# A minibinder for a bacterial beta-lactamase hydrolase-like protein

A tryptophan within reach of the binder's side chains marked this site on a bacterial beta-lactamase hydrolase-like protein. It lay beside a strand near the target's N terminus and a proline-containing loop.

Target sequence, possibly one domain of the protein: MSAPNVRGFFDPVTATWTYVVWSATDAQKRCAIIDSVLDFDLHACRTSTVSADAVIDFVRQQGFVVEWILETHIHADHVTAASYIKEKMGGKIAISKHMLDIISTWTPIFQTQEDTPADGSAFDHLFENDEEFTIADMPAKIIHTPGHTPADTTYIVGNAAFVGDTIFLPDVGSGRCDFPGGSAEDSYDSSRKLFALPDDLRIYVGHDYPPEGVRGPQCMATVGEQKTANVRLNLQVGKAEFVAKRKADDNGKAVPPLILPSLQANMRTGKFGKAVNGLQFVKLPLNRM

Starting binder: DDDDDDDDDDREEFEKRARERLKKIKAYRDVVIYADGTIEYFDKKGNLVLLINLKTLEIKVYK

Predicted complex (target, then binder):
């Protein structure tokens, strides 16, 4: 049974890690791409494909076939490149079934129901909780790890878990829980699901915020390292303590700068709504953020 | 038990050296983590700048 090789791409603008995941032994050279980034300049309202093209170039250089384009959640901080990558490379775009809750919450706020399918059919596959699947020749599984959003999921393949924003590196801690449907209580419980995994399992985070002057961006820490050293969630921290601190730190926290384009596009796999006379738009709901 | 103590010291020294090298390579953007514990670090131009092996405790520096 194969364990994965992982290429991480760090976007310094959004602090996002994108991953390419593959097996040394898969004769078909299949890979998965997790949490890709479409560059978005908010002030100019312009997209670019520089970040996604770096991922595509690597995939092409390696001769990989894109099997999966996976999202750990509906991102609030960056636009996914999932549709762009599928157009260029093929593959199936997939996410947790719980993203349907995100659609229900946000499409009334954005008034995007007409071009955001309520059944999630913009995605090629919606995973059930604990669903088993494959990445290349490797057994894979999802687990439901809500808290940051109600829809966060963790992809487990071999000795690797791609946890999105469920937990960060030990010296950073954990993701915010103050978006609609987020729950600090659920976030704590989800960390304990992760801590039940083997101590040497490699946790790959969705974001990294290196302390300035201390280190560059990193993407991985083991379950054991998280259990002993995570500044918010280590085994010495109880649920009530974590919840109180998470809520206090989230109080008054600014929304991510790209929240409006990101939520709207990401519920559609990174597509901006139906064009009007050849033009595409991002809606700016007033007084709702 | 002495072998266990020596292994712990080697791992601790490796971790110190790895941290120091990563601090010096502040501009790396990308990383490849292999199944066998090899980690390759790349600068923003895509050049390999550091290789670490978590199993053998090897550190190799590239320009």
């Amino acid at each position: 049974m194969s364990a994965p090789n992982v290429r991480g791409f760090f976007d310094p603008v959004t602090a996002t890690w994108t991953y390419v995941v593959w097996s040394a032994t898969d004769a078909q050279k299949r890979c998965a791409i997790i949490d890709s980034v479409l560059d978005f300049d908010l002030h100019a309202c312009r997209t670019s494909t520089v970040s996604a093209d770096a991922v595509i170039d690597f995939v092409r250089q390696q001769g990989f076939v894109v099997e999966w384009i996976l999202e750990t959640h509906i991102h609030a901080d960056h636009v996914t490149a999932a549709s762009y990558i599928k157009e260029k490379m093929g593959g199936k775009i997939a996410i947790s079934k719980h993203m349907l809750d995100i659609i229900s919450t946000w499409t009334p706020i954005f008034q995007t129901q007409e071009d955001t399918p309520a059944d999630g059919s913009a995605f090629d596959h919606l995973f059930e909780n604990d669903e088993e699947f494959t990445i290349a020749d490797m057994p894979a599984k999802i687990i439901h790890t809500p808290g940051h959003t109600p829809a966060d999921t963790t992809y487990i393949v071999g000795n690797a878990a791609f946890v999105g924003d469920t937990i960060f590196l030990p010296d950073v801690g954990s993701g915010r829980c103050d978006f609609p449907g987020g729950s600090a209580e659920d976030s704590y419980d989800s960390s304990r699901k992760l801590f039940a995994l083997p101590d040497d399992l490699r946790i790959y985070v969705g974001h990294d915020y290196p302390p300035e002057g201390v280190r560059g961006p990193q993407c991985m820490a083991t379950v054991g390292e998280q259990k002993t050293a995570n500044v918010r969630l280590n085994l010495q921290v109880g649920k009530a303590e974590f919840v109180a601190k998470r809520k206090a730190d989230d109080n008054g926290k600014a929304v991510p700068p790209l929240i409006l384009p990101s939520l709207q596009a990401n519920m559609r796999t990174g597509k901006f709504g139906k064009a009007v006379n050849g033009l595409q738009f991002v809606k700016l709901p007033l007084n709702r953020m | 038990d002495d072998d266990d103590d020596d292994d712990d010291d080697d791992r601790e020294e490796f971790e110190k050296r790895a941290r120091e090298r990563l601090k010096k390579i502040k501009a790396y953007r990308d990383v490849v983590i292999y199944a066998d514990g090899t980690i390759e670090y790349f600068d923003k131009k895509g050049n390999l700048v550091l290789l670490i092996n978590l199993k053998t405790l090897e550190i190799k520096v590239y320009k």

All structures and outcomes described here came from computational modelling, and none was tested in the laboratory.

In the starting model, the binder's first strand paired with the target's strand through backbone hydrogen bonds, from binder V31 to target G8 and from binder I33 to target V6. At one end, binder Y28 rested on target G216 and P217. At the other, binder Y34 and A35 met target N5 and R202. A script chose the substitutions, and each candidate was built on and compared with the current lead, the best design up to that point.

## Y34D

With Y34D, the binder was predicted to bind far worse than the starting design. Y34, at the end of the first strand, had lain against target N5 while its backbone hydrogen-bonded to target R202. The candidate could not be placed reliably, so its contacts were unknown. Aspartate probably offered too little surface to replace the ring, and its charge is costly to shield from water.

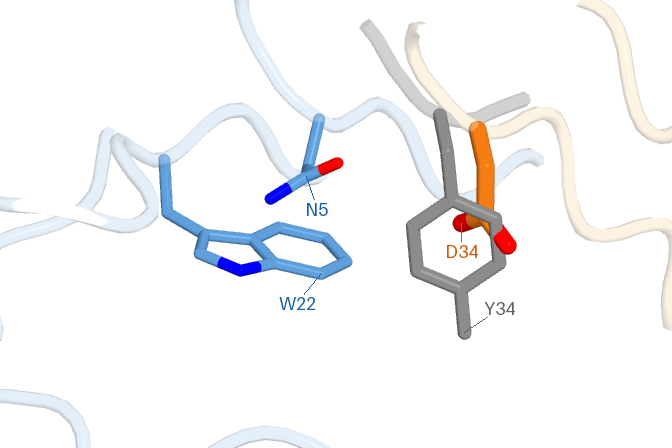
Y34D near target N5 and W22, with the old side chain in gray, the new one in orange and target residues in blue. Only one of the repeated predictions is pictured each time, with dashes for its possible hydrogen bonds; the text follows the consensus of the predictions, so the two can differ.

## Y34L

Y34L was predicted to bind worse, and the starting design remained the current lead. No dependable pose emerged to show whether leucine kept the contact with target N5. Since both a charged and a hydrophobic replacement lost ground, the broad, flat shape of tyrosine or its hydroxyl may have mattered.

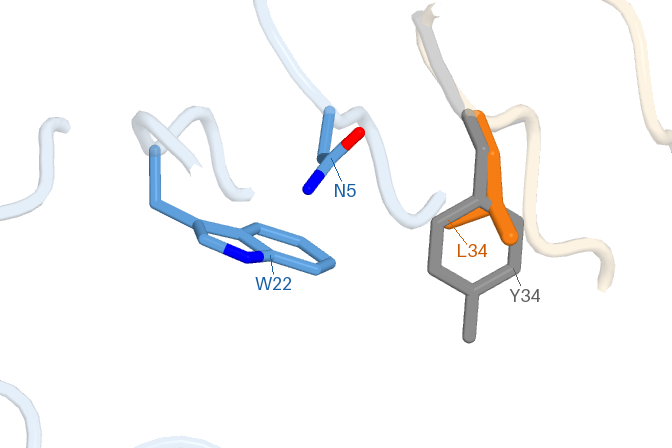
Y34L beside target N5 and W22.

## V31I

The V31I candidate was predicted to bind better and became the current lead. Like valine, isoleucine in this first-strand position paired with the backbone of target G8 and touched W17, but it also reached target Q218 and C219. Its extra carbon plausibly filled space beside the loop while preserving the beta branching that suits a strand.

Elsewhere, binder Y28 and Y41 gained hydrogen bonds to target Q218, and binder D30 settled against target R7. Binder V32 lost contact with target W22.

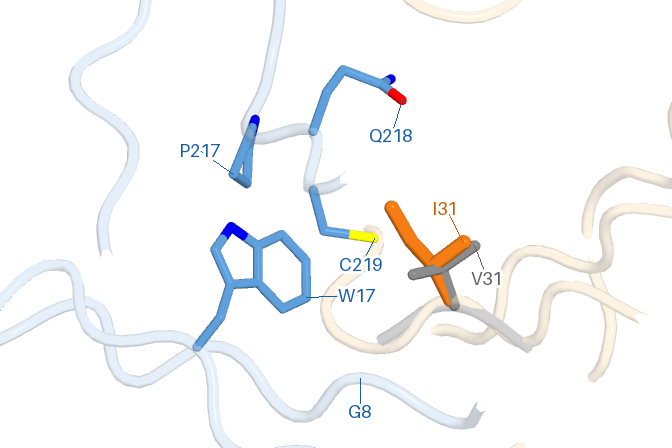
V31I among target G8, W17, P217, Q218 and C219.

## L22D/D30E

Together, L22D/D30E were predicted to bind worse, and neither was kept. In the binder's helix, L22 had only grazed target Q218, whereas aspartate hydrogen-bonded to it. Q218 also lost its packing with binder I31 and gained packing with binder Y41. In the first strand, E30 retained the salt bridge to target R7 and the contact with F9. The added hydrogen bond apparently did not repay the costs, though neither substitution could be blamed alone.

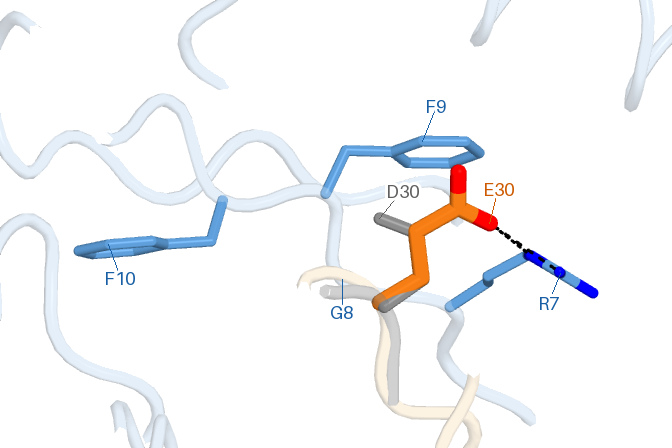
D30E alongside target R7, G8, F9 and F10.

## G37Y

G37Y was predicted to bind better and was carried forward. In the binder's second strand, glycine had scarcely reached target R202, while tyrosine lay against it. An aromatic ring suits the long chain and flat guanidinium group of arginine, which probably explained the gain despite the lost contact between binder A35 and target A3.

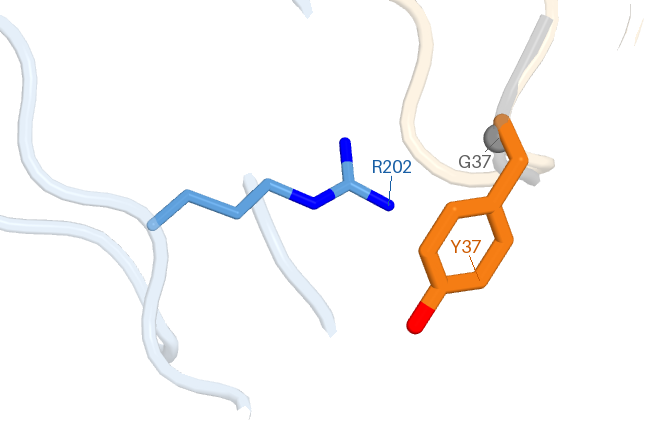
G37Y next to target R202.

## I33V

The I33V candidate was predicted to bind far worse and was dropped. Valine preserved the first strand's backbone bond to target V6 and the contact with Y204, but fell short of target M220. Binder A35 also lost its backbone bond to target R202, although it regained target A3, and binder Y28 added a bond to the backbone of target G216. The size of the loss suggested that isoleucine's reach toward the hydrophobic methionine helped seat this end of the strand.

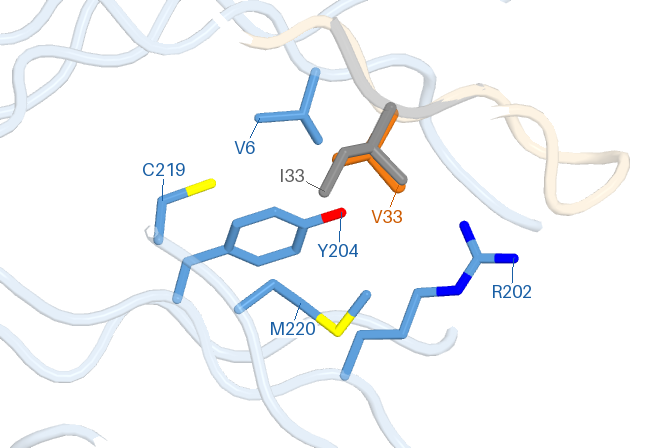
I33V with target V6, R202, Y204, C219 and M220.

## D30Q/V32A

With D30Q/V32A, the design was predicted to bind better, making it the current lead. Both positions lay in the first strand. Glutamine replaced the salt bridge to target R7 with a hydrogen bond and stayed against F9. Valine had contacted target R7 and W22 in the preceding lead, whereas alanine only brushed V6 and R7.

These lighter contacts did not explain the gain. A neutral amide may have been easier to bury, or alanine may have left R7 more room, but neither substitution was tested alone.

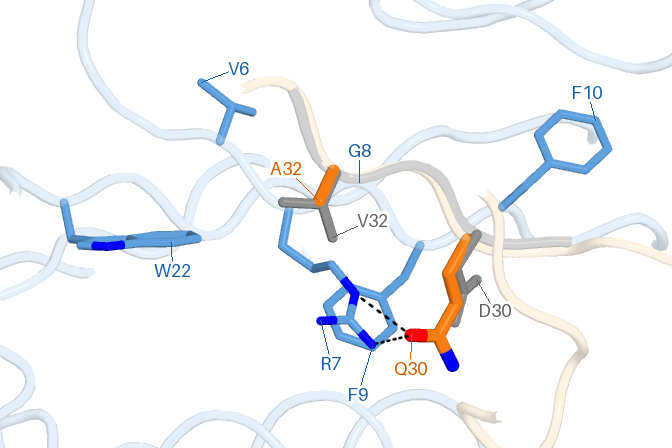
D30Q/V32A near target V6 through F10 and W22.

## Y28Q/F42L

Y28Q/F42L was predicted to bind far worse and was set aside. Binder Y28, in the loop before the first strand, had covered target G216 and P217 and hydrogen-bonded to Q218 and the P217 backbone. Binder F42, in the second strand, had leaned on target R7. Without these rings, the model found no convincing placement. Aromatic faces suit both proline and arginine, so this candidate alone could not separate the two losses.

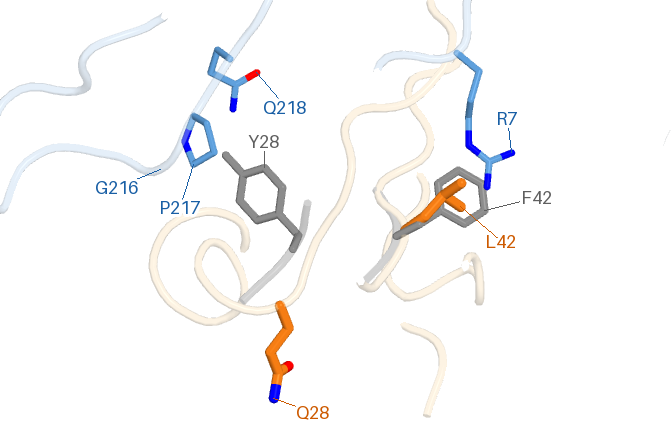
Y28Q/F42L laid onto the earlier design's pose, with target R7, G216, P217 and Q218.

## K26Q

K26Q was predicted to bind about as well as the current lead, which stayed in place. The lysine, in a binder loop, had made no consistent target contact. Glutamine touched target R215 and G216, but binder Y41 lost its hydrogen bond to target Q218, and the two effects may have offset each other.

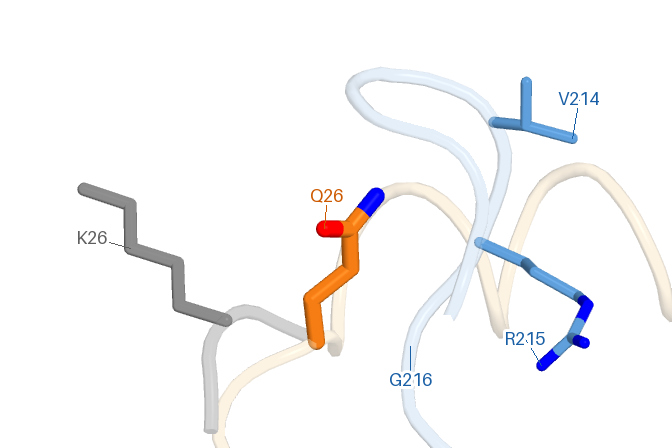
K26Q near target V214, R215 and G216, with the old binder laid onto the new pose.

## I52L

Predicted binding was essentially unchanged by I52L, which was not adopted. Neither side chain at this third-strand position engaged the target consistently, so exchanging similar hydrophobic residues presumably mattered little to the interface.

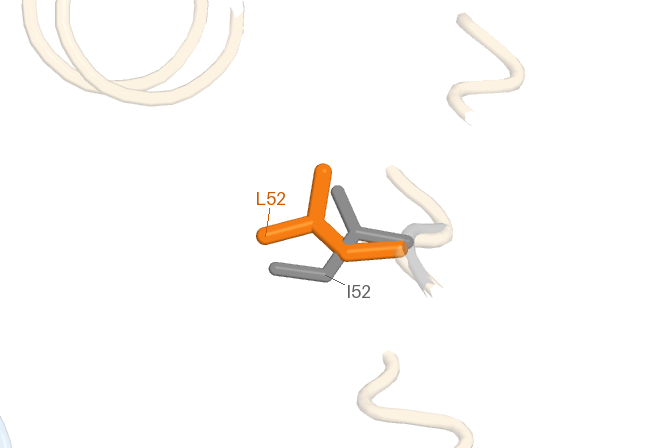
I52L, with no target residue close enough to be drawn.

## Y41K

The binder carrying Y41K was predicted to bind far worse, so tyrosine stayed. From the second strand, Y41 had hydrogen-bonded to target Q218, and the lysine candidate had no reliable pose. K26Q had lost the same bond with little net effect, which suggested a further cause. The ring may have supported the binder's fold, or a positive charge may have been unwelcome here.

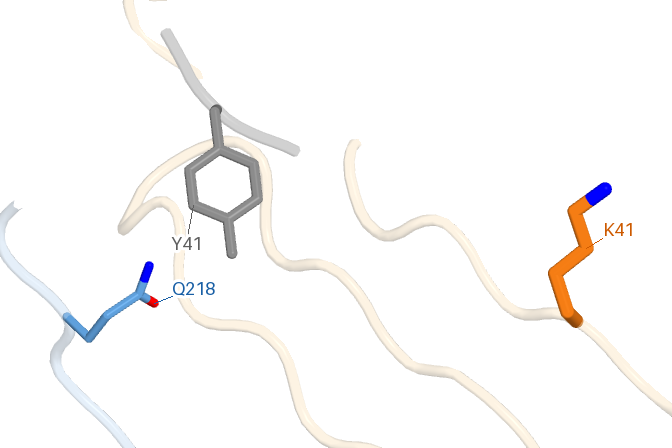
Y41K laid onto the earlier design's pose, beside target Q218.

## I31N/F42Y

I31N/F42Y was predicted to bind far worse and was discarded. Binder I31 had nestled against target W17, Q218 and C219, and binder F42 against target R7. The new pose was too uncertain to interpret. A polar asparagine in a largely hydrophobic spot seemed the likelier cause, since tyrosine preserved the ring at position 42, but the two were not separated.

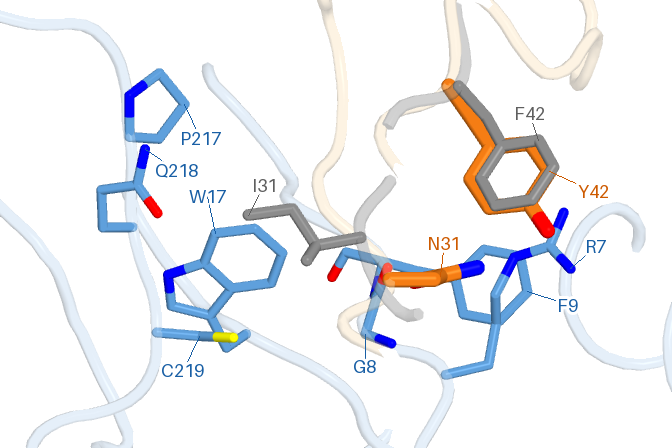
I31N/F42Y laid onto the earlier design's pose, with target residues including R7, W17, Q218 and C219.

## F42L

On its own, F42L was predicted to bind about the same, leaving the current lead unchanged. Leucine maintained the contact with target R7. Binder Y41 gained packing against target Q218, while target R202 lost its bond to binder A35 and its packing with binder Y37. This tolerance pointed to Y28Q as the main cause of the earlier Y28Q/F42L loss.

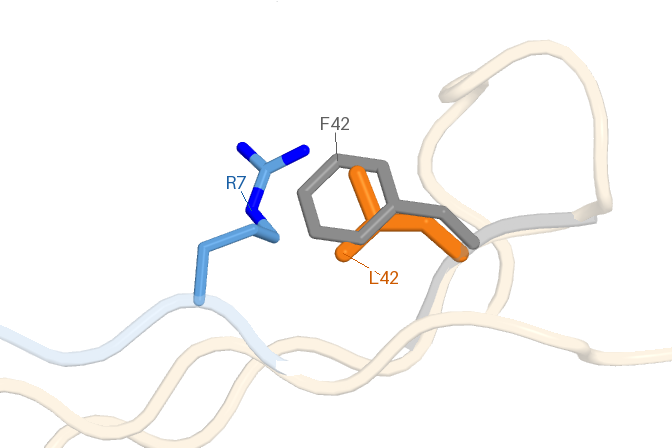
F42L beside target R7.

## Y28N/I31Q

The Y28N/I31Q candidate was predicted to bind far worse and was not kept. It replaced both the ring lying on target G216 and P217 and the hydrophobic side chain against target W17, and no trustworthy pose resulted. Polar amides probably could not reproduce that packing, in line with the earlier pairs involving these positions, though each substitution's share was unknown.

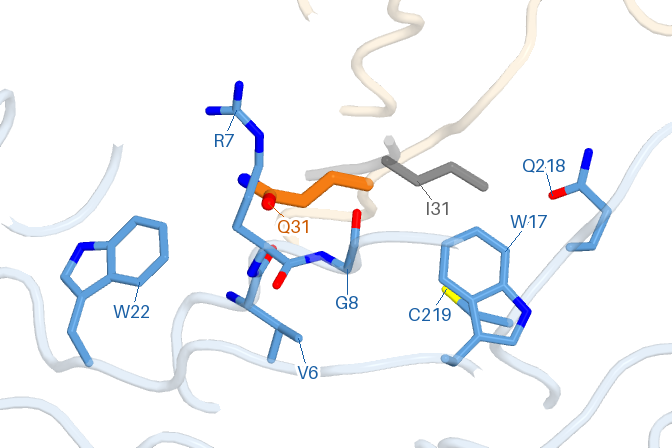
I31Q laid onto the earlier design's pose, with target residues including G8, W17, Q218 and C219.

## I33T/A35P

With I33T/A35P, the binder was predicted to bind far worse, and the current lead stood. Binder I33 had paired with target V6 and touched Y204 and M220, whereas threonine hydrogen-bonded to target R7. In the following binder loop, proline touched target N5 but lacked alanine's backbone bonds to N5 and R202.

The whole binder shifted, with Y28 leaving target G216 and P217 and binder R19 meeting target G213 and V214. Threonine's smaller hydrophobic surface and proline's missing backbone NH could each have loosened the strand pairing.

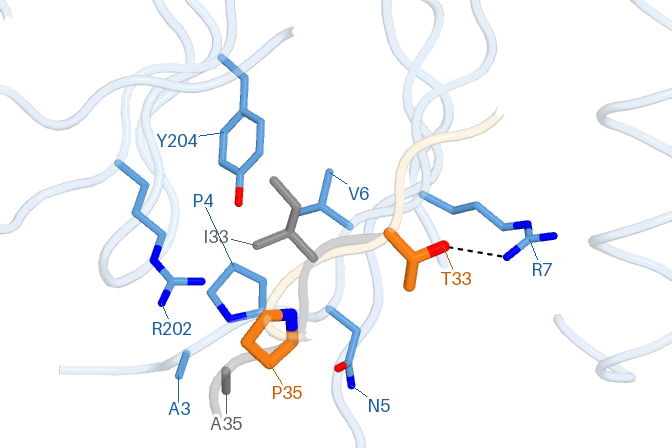
I33T/A35P with target A3 through R7, R202 and Y204.

## D30Q/V31I/V32A/G37Y

The best design overall carried D30Q/V31I/V32A/G37Y. It was predicted to bind far better than the start, with a confidently modelled interface.

Final binder: DDDDDDDDDDREEFEKRARERLKKIKAYRQIAIYADYTIEYFDKKGNLVLLINLKTLEIKVYK

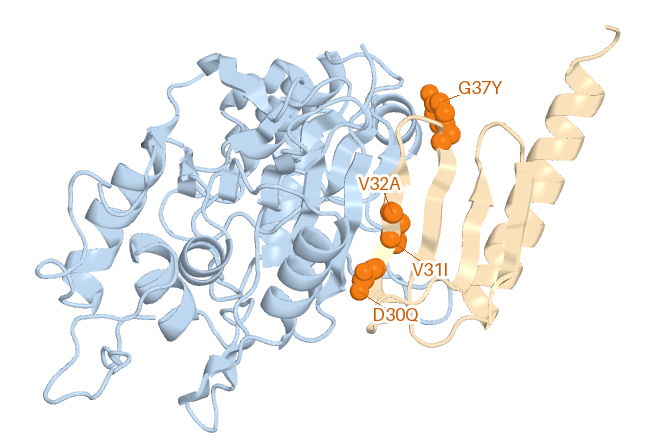
The final complex, with the target in pale blue, the binder in pale orange and the side chains that differ from the start as orange spheres.

## What this target wants from a binder

The predictions favored a binder strand paired with the backbone of target V6, G8 and F10. Isoleucine did best at binder positions 31 and 33, reaching target W17 and C219 from the first and Y204 and M220 from the second. Tyrosines were favored around this core: binder Y28 on target G216 and P217, Y34 on N5, Y37 on R202 and Y41 at Q218. Near target R7, binder Q30 with a small A32 was preferred as a pair, and position 42 accepted phenylalanine or leucine.

The models argued against shortening binder I33 or replacing Y34 or Y41 with the non-aromatic residues tried. They also disfavored L22D/D30E and the combinations that put amides at positions 28 or 31, or threonine at 33 with proline at 35.